# Designing a minibinder for corrinoid adenosyltransferase

The target was a bacterial corrinoid adenosyltransferase.

Target sequence: MRITKVTTRNGDSGKTGLARGGSVYKNDAIIHALGDIDELSSIIGVCNTTCKNSSIVDQLKLIQNDLFDIGGQISLNEDDANIITSESITSLDNYIDQYNSSLDPLKEFILPGGDLFSANLHVARSVTRRAERAVVELYSDSLENNNVVMYLNRLSDYFFVLSRFYNKSENIPENTWKR

Starting binder sequence: DVYVHRAKRLMALAAYLIALGEGLDTAEELLDEAERVTRRHISGATATRYLEIIARLRQQVRDLR

In silico complex, binder last:
Amino acid sequence: MRITKVTTRNGDSGKTGLARGGSVYKNDAIIHALGDIDELSSIIGVCNTTCKNSSIVDQLKLIQNDLFDIGGQISLNEDDANIITSESITSLDNYIDQYNSSLDPLKEFILPGGDLFSANLHVARSVTRRAERAVVELYSDSLENNNVVMYLNRLSDYFFVLSRFYNKSENIPENTWKR
Amino acid sequence: DVYVHRAKRLMALAAYLIALGEGLDTAEELLDEAERVTRRHISGATATRYLEIIARLRQQVRDLR
Repeated sequence: MRITKVTTRNGDSGKTGLARGGSVYKNDAIIHALGDIDELSSIIGVCNTTCKNSSIVDQLKLIQNDLFDIGGQISLNEDDANIITSESITSLDNYIDQYNSSLDPLKEFILPGGDLFSANLHVARSVTRRAERAVVELYSDSLENNNVVMYLNRLSDYFFVLSRFYNKSENIPENTWKR
Repeated sequence: DVYVHRAKRLMALAAYLIALGEGLDTAEELLDEAERVTRRHISGATATRYLEIIARLRQQVRDLR
């Protein structure tokens, strides 16, 4: 994608021209969902500044592209705009399985922490869960076969599993919840 | 089918840029390509629907300029 100019102006960027042409205030739920998606992509960018594994960095960049497609799908707001596909969801499942294969089964709740990359992945996981709630609310009457909801649900699991995998690769023990 | 998916993605990305209020020149280029793909490779009710969506999005770009 080419962006020839990126500007923010009063009226040009503070009030969006939604694809539906609806009122900004009627579409506050859409704006909030887009904001959550944008924040999620930004935190992934932060995670990548500290990740030592180039294969993981590349995966996260591909996920940022998927998030941009999600923003497009939400903004287009057409009933049959299935931009995010089942293949993208399957790709997340495959990564999750790959990372899980080297992890011990959990017996306790894990507290976020460890390496800075892994800790920030938990922030990304939390933002993903908030974005999922916003999208569920946005599409409450049309959740059946909603690839965006399914993708975000899987993405939160991906961040959880990846945070464990990365801490293990850095020889950092799990920080488990204790009474 | 492949062209339907491509046209949808081009329209969706343009819609996203319009919603952000950023990259309006790029949004117009995406809409031009979406129209070209639709007219060359898509037919029937789907083509009619996509051309209507593209026209609506172009109007939104004009309104933001």

All structures and binding outcomes here were predicted by computer, not measured.

## The first helix and the flanking salt bridges

Design 1 changed binder Tyr16 to Gln, Leu20 to His, Arg56 to Met and Leu64 to Tyr. It underperformed the starting sequence in silico, which remained the parent, and could not be placed reliably on the target. Tyr16 had lain against target Leu34, Phe68, Gly71 and Gly72, and Arg56 had paired with target Glu78, while both leucines only grazed the surface. Losing the ring or the salt bridge seemed the likeliest cause.

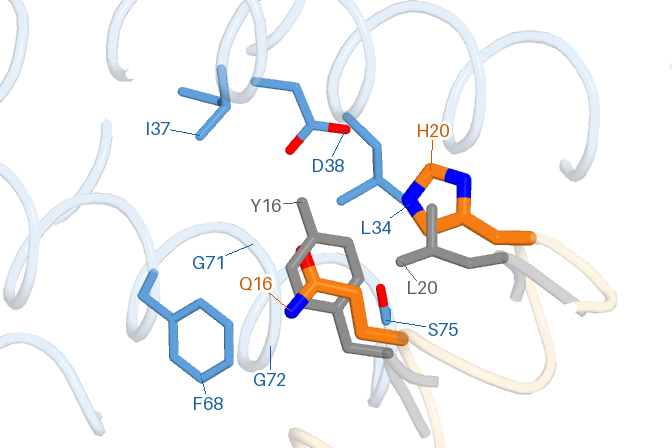
Binder Tyr16 to Gln and Leu20 to His, with old side chains gray, new ones orange, and target residues including Leu34, Asp38 and Phe68 blue. The close-ups each come from a single predicted structure, whose polar contacts are dashed; the text goes by what most predictions agree on, which may be fewer bonds.

Design 2 combined Ala12 to Leu, Ala19 to Gln, Glu29 to Tyr and Arg56 to Gln. It underperformed by a wide margin, with no dependable binding arrangement predicted. Binder Ala12 had nestled against target Gly72, Leu76 and Ile83, where leucine may have been too bulky, although the Arg56 salt bridge was also removed.

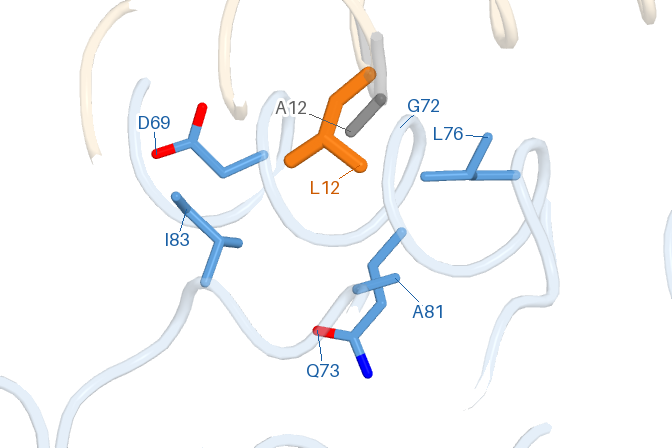
Binder Ala12 to Leu beside target Gly72, Leu76 and Ile83.

Design 3 carried Leu17 to His, Asp25 to Asn, Thr26 to Gly and Arg49 to Gln. It roughly matched the parent sequence and was not kept. The first three positions had little or no contact with the target. Gln49 gave up a salt bridge to target Glu78 and merely brushed Glu78 and Asp80, suggesting that this bridge was dispensable.

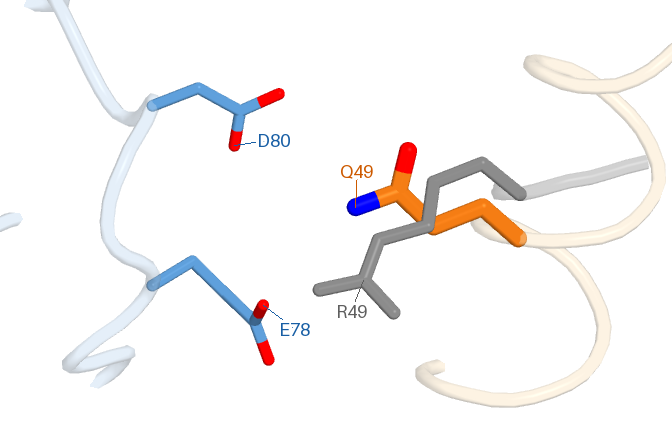
Binder Arg49 to Gln near target Glu78 and Asp80.

With Ala15 to Val and Ile53 to Met, design 4 underperformed in silico. Binder Ala15 had touched target Ser75 and Leu76, but valine kept only Ser75, and binder residue 53 moved from target Glu78 to Leu76. The binder shifted, bringing its Leu17 onto target Phe68 and breaking its Arg56 salt bridge. A branched valine may have fitted poorly between the helices, though either change could have been responsible.

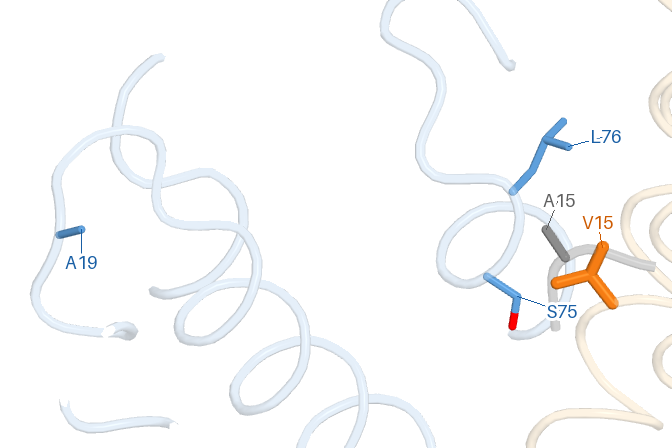
Binder Ala15 to Val facing target Ser75 and Leu76.

## The central face and its rim

Design 5, Leu13 to Phe with Ala19 to Tyr, performed on a par with the parent sequence and was set aside. Binder Phe13 leaned on target Phe68 as leucine had, and Tyr19 rested on target Leu34, which alanine had only skimmed. The added aromatic surface brought no evident benefit.

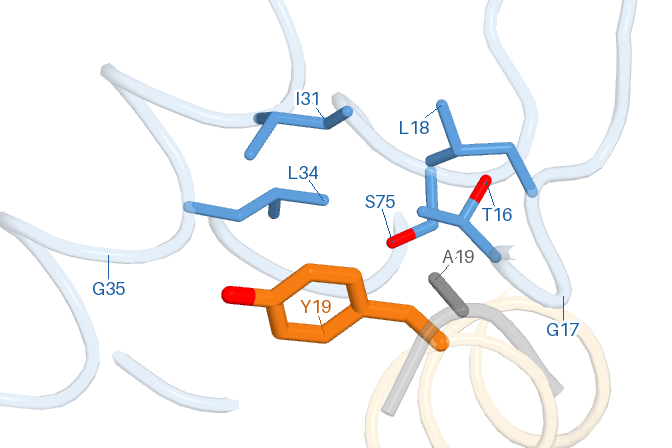
Binder Ala19 to Tyr near target Ile31, Leu34 and Ser75.

Design 6 changed Ala12 to Phe and Leu20 to Thr, and it underperformed. Binder Phe12 kept alanine's partners and added target Gln73 and Ala81, while Thr20 made no lasting contact. The binder moved, bringing its Ile53 and Leu57 against target Leu76 but lifting its Tyr16 off target Phe68, Gly71 and Gly72. The new ring plausibly wedged the helices apart.

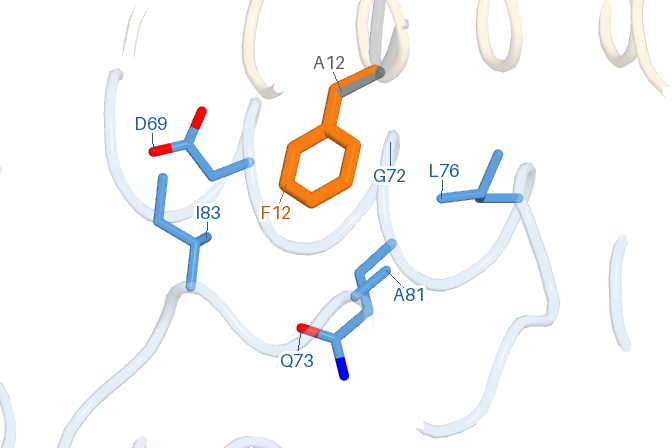
Binder Ala12 to Phe among target Gly72, Gln73, Leu76 and Ile83, with the old binder overlaid on the new pose.

Leu20 to Arg, the only change in design 7, left performance about level and was not adopted. Leucine had grazed target Thr16, whereas arginine lay against target Met1, shared a backbone hydrogen bond with Arg2 and formed a salt bridge with Asp38. The binder also shifted, setting its Lys8 against target Ala81. These added contacts did not explain the unchanged result.

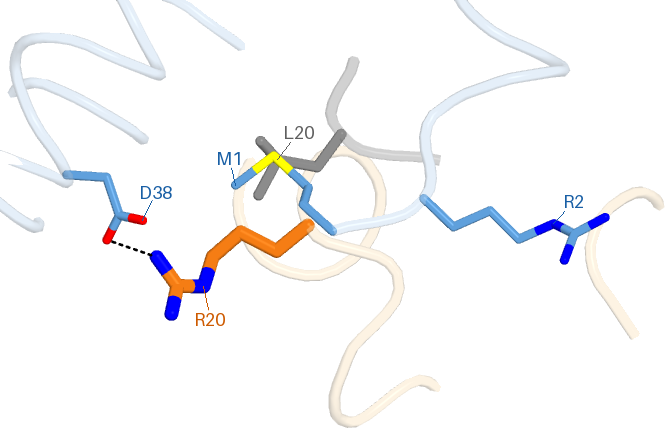
Binder Leu20 to Arg with target Met1, Arg2 and Asp38.

Design 8 paired Ile18 to Leu with Ala19 to Arg and effectively tied with the parent sequence, which stayed. Binder residue 18 remained out of contact, while Arg19 hydrogen-bonded to target Asn27 and lay along Ile30, Leu34 and Ser75. In the altered pose, binder Arg9 also pressed against target Asp69. Polar contacts at a rim compete with water, which may have limited their value.

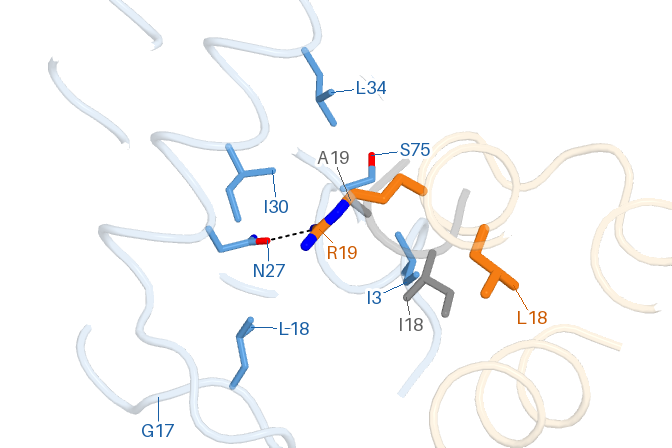
Binder Ala19 to Arg and Ile18 to Leu near target Asn27, Ile30 and Leu34.

Design 9 introduced Ala12 to Val, Leu13 to Phe, Ala15 to Phe and Arg49 to Glu. It underperformed severely in silico, and its placement was uncertain. Enlarging both alanines probably crowded the target helix around Gly72, Ser75 and Leu76, and binder Glu49 may have repelled target Glu78.

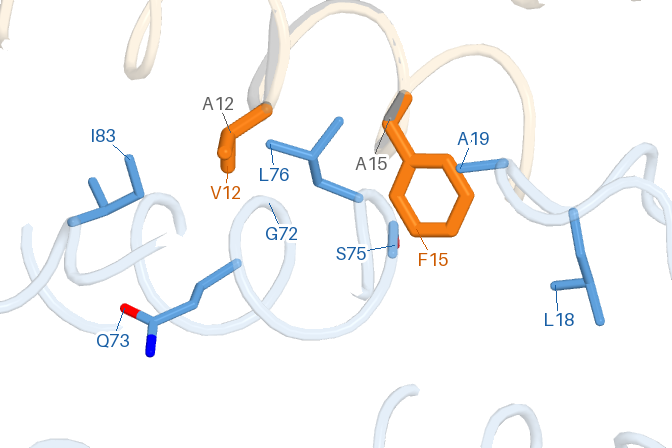
Binder Ala12 to Val and Ala15 to Phe, overlaid on the earlier pose, beside target Gly72, Ser75 and Leu76.

In design 10, the changes were Tyr16 to Lys, Ala19 to Phe, Asp25 to Pro and Arg49 to Val. The combination underperformed. The binder repositioned, and its Lys16 retained only target Gly71 from tyrosine's footprint. Phe19 spread over target Asn27, Ile30, Ile31 and Leu34, while binder Pro25 and Val49 held no stable contact. The new rim packing apparently could not offset the losses.

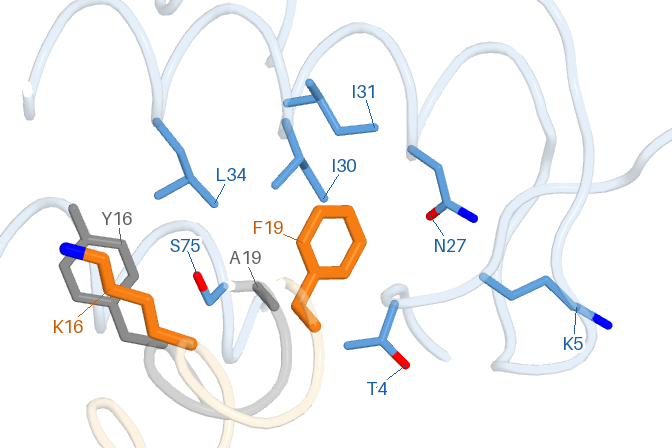
Binder Tyr16 to Lys and Ala19 to Phe near target Asn27, Ile30, Ile31 and Leu34.

Design 11, with Ala12 to Val and Leu64 to Glu, underperformed the parent sequence. Binder Val12 still met target Gly72, Leu76 and Ile83, Glu64 gained a salt bridge to target Arg2, and binder Arg56 added a hydrogen bond to the target Leu76 backbone. The contacts offered no clear explanation, though a shift in pose was consistent with crowding at position 12.

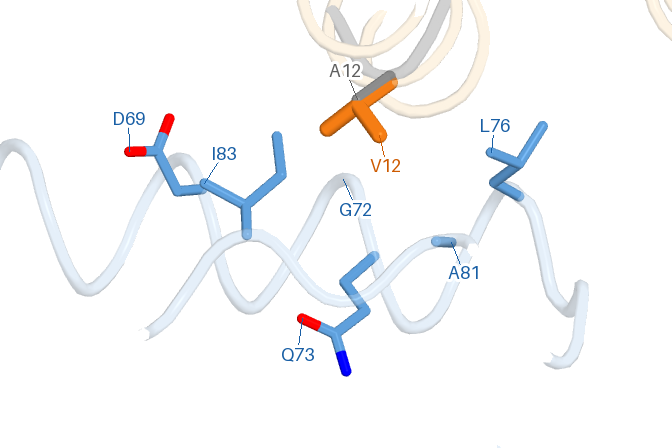
Binder Ala12 to Val against target Gly72, Leu76 and Ile83, with the old binder overlaid on the new pose.

## Around target Phe68 and Asp69

Design 12 changed only Leu13 to Asn. It greatly outperformed the parent sequence in silico and replaced it. Asparagine preserved the contact with target Phe68 and added a hydrogen bond to neighbouring Asp69, which leucine's side chain could not offer. The binder resettled, with its Arg9 against target Asp69 and its Leu17 against target Phe68. A small amide appeared to suit this boundary between aromatic and acidic surface better than leucine or phenylalanine.

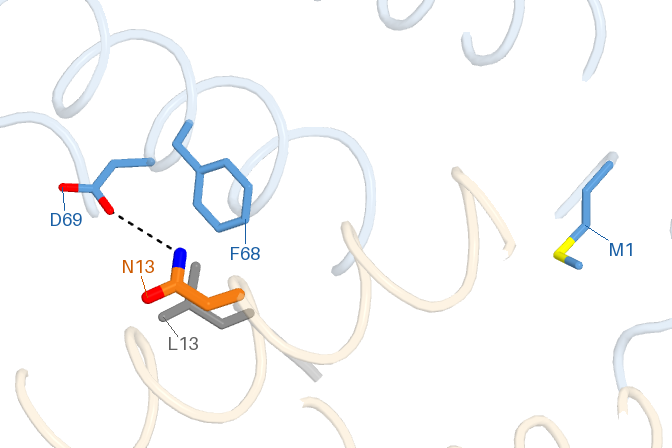
Binder Leu13 to Asn beside target Phe68 and Asp69.

Design 13 changed Leu17 to Gln and underperformed the new parent sequence. Glutamine scarcely reached target Phe68, and binder Arg9 lost its packing against target Asp69 and Ile83. Histidine had been tolerated at position 17 in design 3, when that site was out of contact, so leucine seemed to matter once it lay against the target ring.

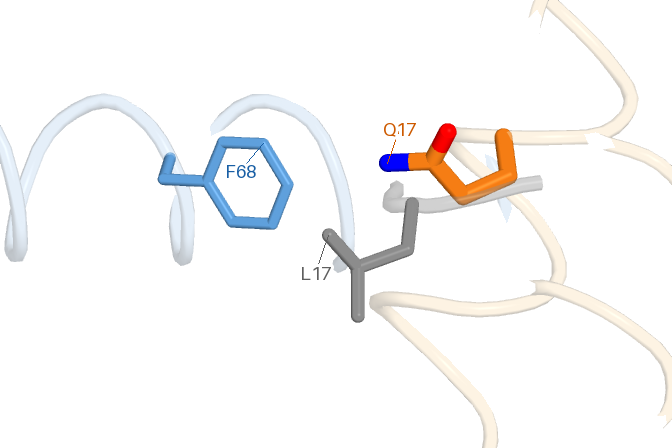
Binder Leu17 to Gln next to target Phe68.

## The target loop from Glu78 to Thr85

Design 14 brought together His5 to Phe and Gln60 to Asn. It outperformed the parent sequence, and both changes were carried forward. Binder Phe5 sat on target Ile83 as histidine had, Asn60 lost a faint contact with target Leu18, and binder Ala15 came away from target Leu76. A more hydrophobic ring may have suited the isoleucine, but neither change was tested alone.

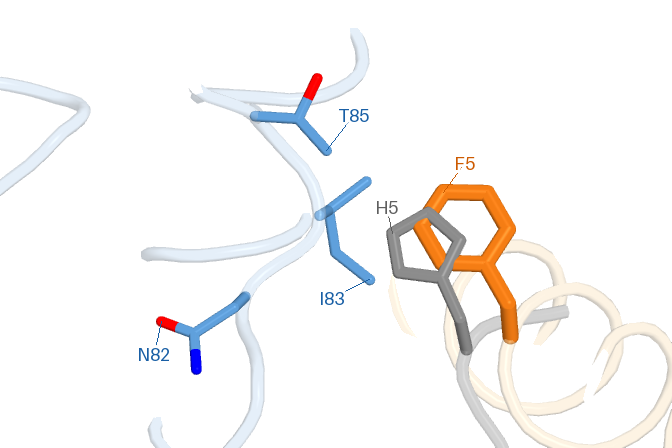
Binder His5 to Phe near target Asn82, Ile83 and Thr85.

Design 15 carried Ala19 to Lys, Leu20 to Phe, Arg49 to Glu and Arg56 to Phe. In silico, it underperformed heavily. Both salt bridges to target Glu78 vanished, binder Ile53 left that residue as the pose moved, and Phe56 landed on target Thr4. Binder Lys19 lay against target Leu34 and Ser75, and Phe20 kept the contact leucine had by then made with target Asp38. Replacing the positive charge around Glu78 with a negative one was the most plausible cause.

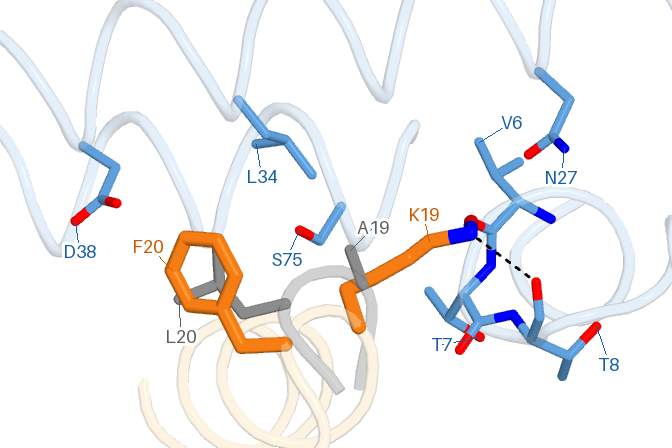
Binder Ala19 to Lys and Leu20 to Phe near target Leu34, Asp38 and Ser75.

Design 16 changed Lys8 to Met, Glu28 to Asp, Ser43 to Thr and Asn60 to Glu. It outperformed the parent sequence, and all four changes were kept. Binder Lys8 had hydrogen-bonded to the backbone of target Asp80, whereas methionine tucked among target Leu76, Asp80, Ala81 and Ile83. Binder Ala15 also regained target Leu76. The other changed residues stayed off the interface, making this flexible, nonpolar side chain the likely but unproven contributor.

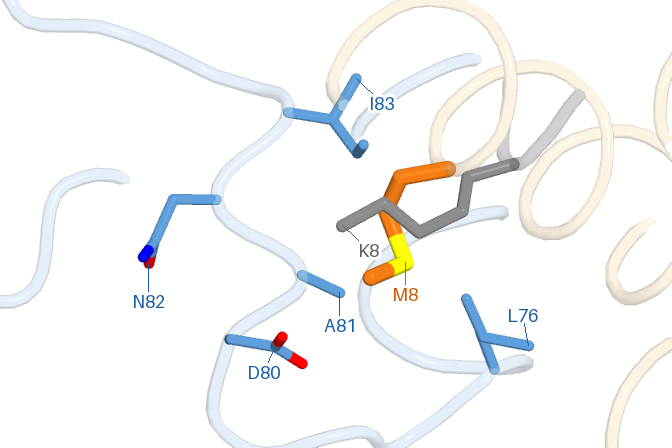
Binder Lys8 to Met among target Leu76, Asp80, Ala81 and Ile83.

## The interface as a whole

Design 16 was the best overall, far outperforming the starting sequence in silico with a confidently predicted interface. It carried Phe5, Met8, Asn13, Asp28, Thr43 and Glu60.

Final binder sequence: DVYVFRAMRLMANAAYLIALGEGLDTADELLDEAERVTRRHITGATATRYLEIIARLRQEVRDLR

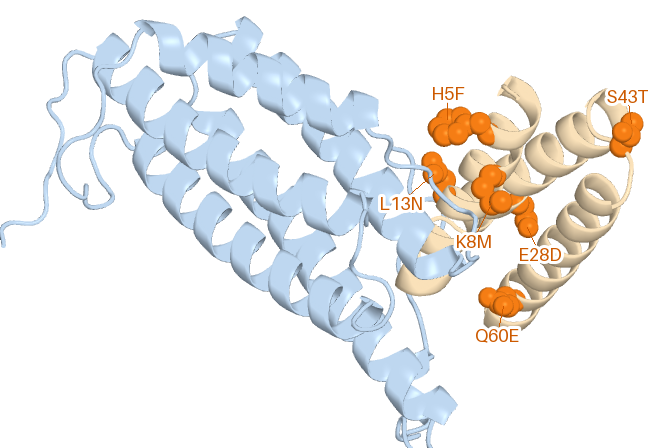
The final complex, with the target pale blue, the binder pale orange and side chains that differ from the start as orange spheres.

The predictions favored a binder whose first helix carried most of the interface, with nonpolar Phe5, Met8 and Met11 covering the patch around target Leu76 and Ile83. Further along, they favored small alanines at binder positions 12 and 15, the Tyr16 ring over target Gly71 and Gly72, and hydrophobic Leu17 against target Phe68. Small, polar Asn13 gave the clearest single gain, although its hydrogen bond to target Asp69 was not evident in the final model, where binder Arg9 still paired with that acid. On the binder's third helix, Arg49, Ile53 and Arg56 surrounded target Glu78, with Arg49 also reaching target Asp80.

The predictions disfavored glutamine at binder position 17 and, judging only from combined changes, extra bulk at 12 or 15, loss of Tyr16 or Arg56, and an acid at 49. Added rim contacts from positions 19 and 20 brought no predicted gain in binding.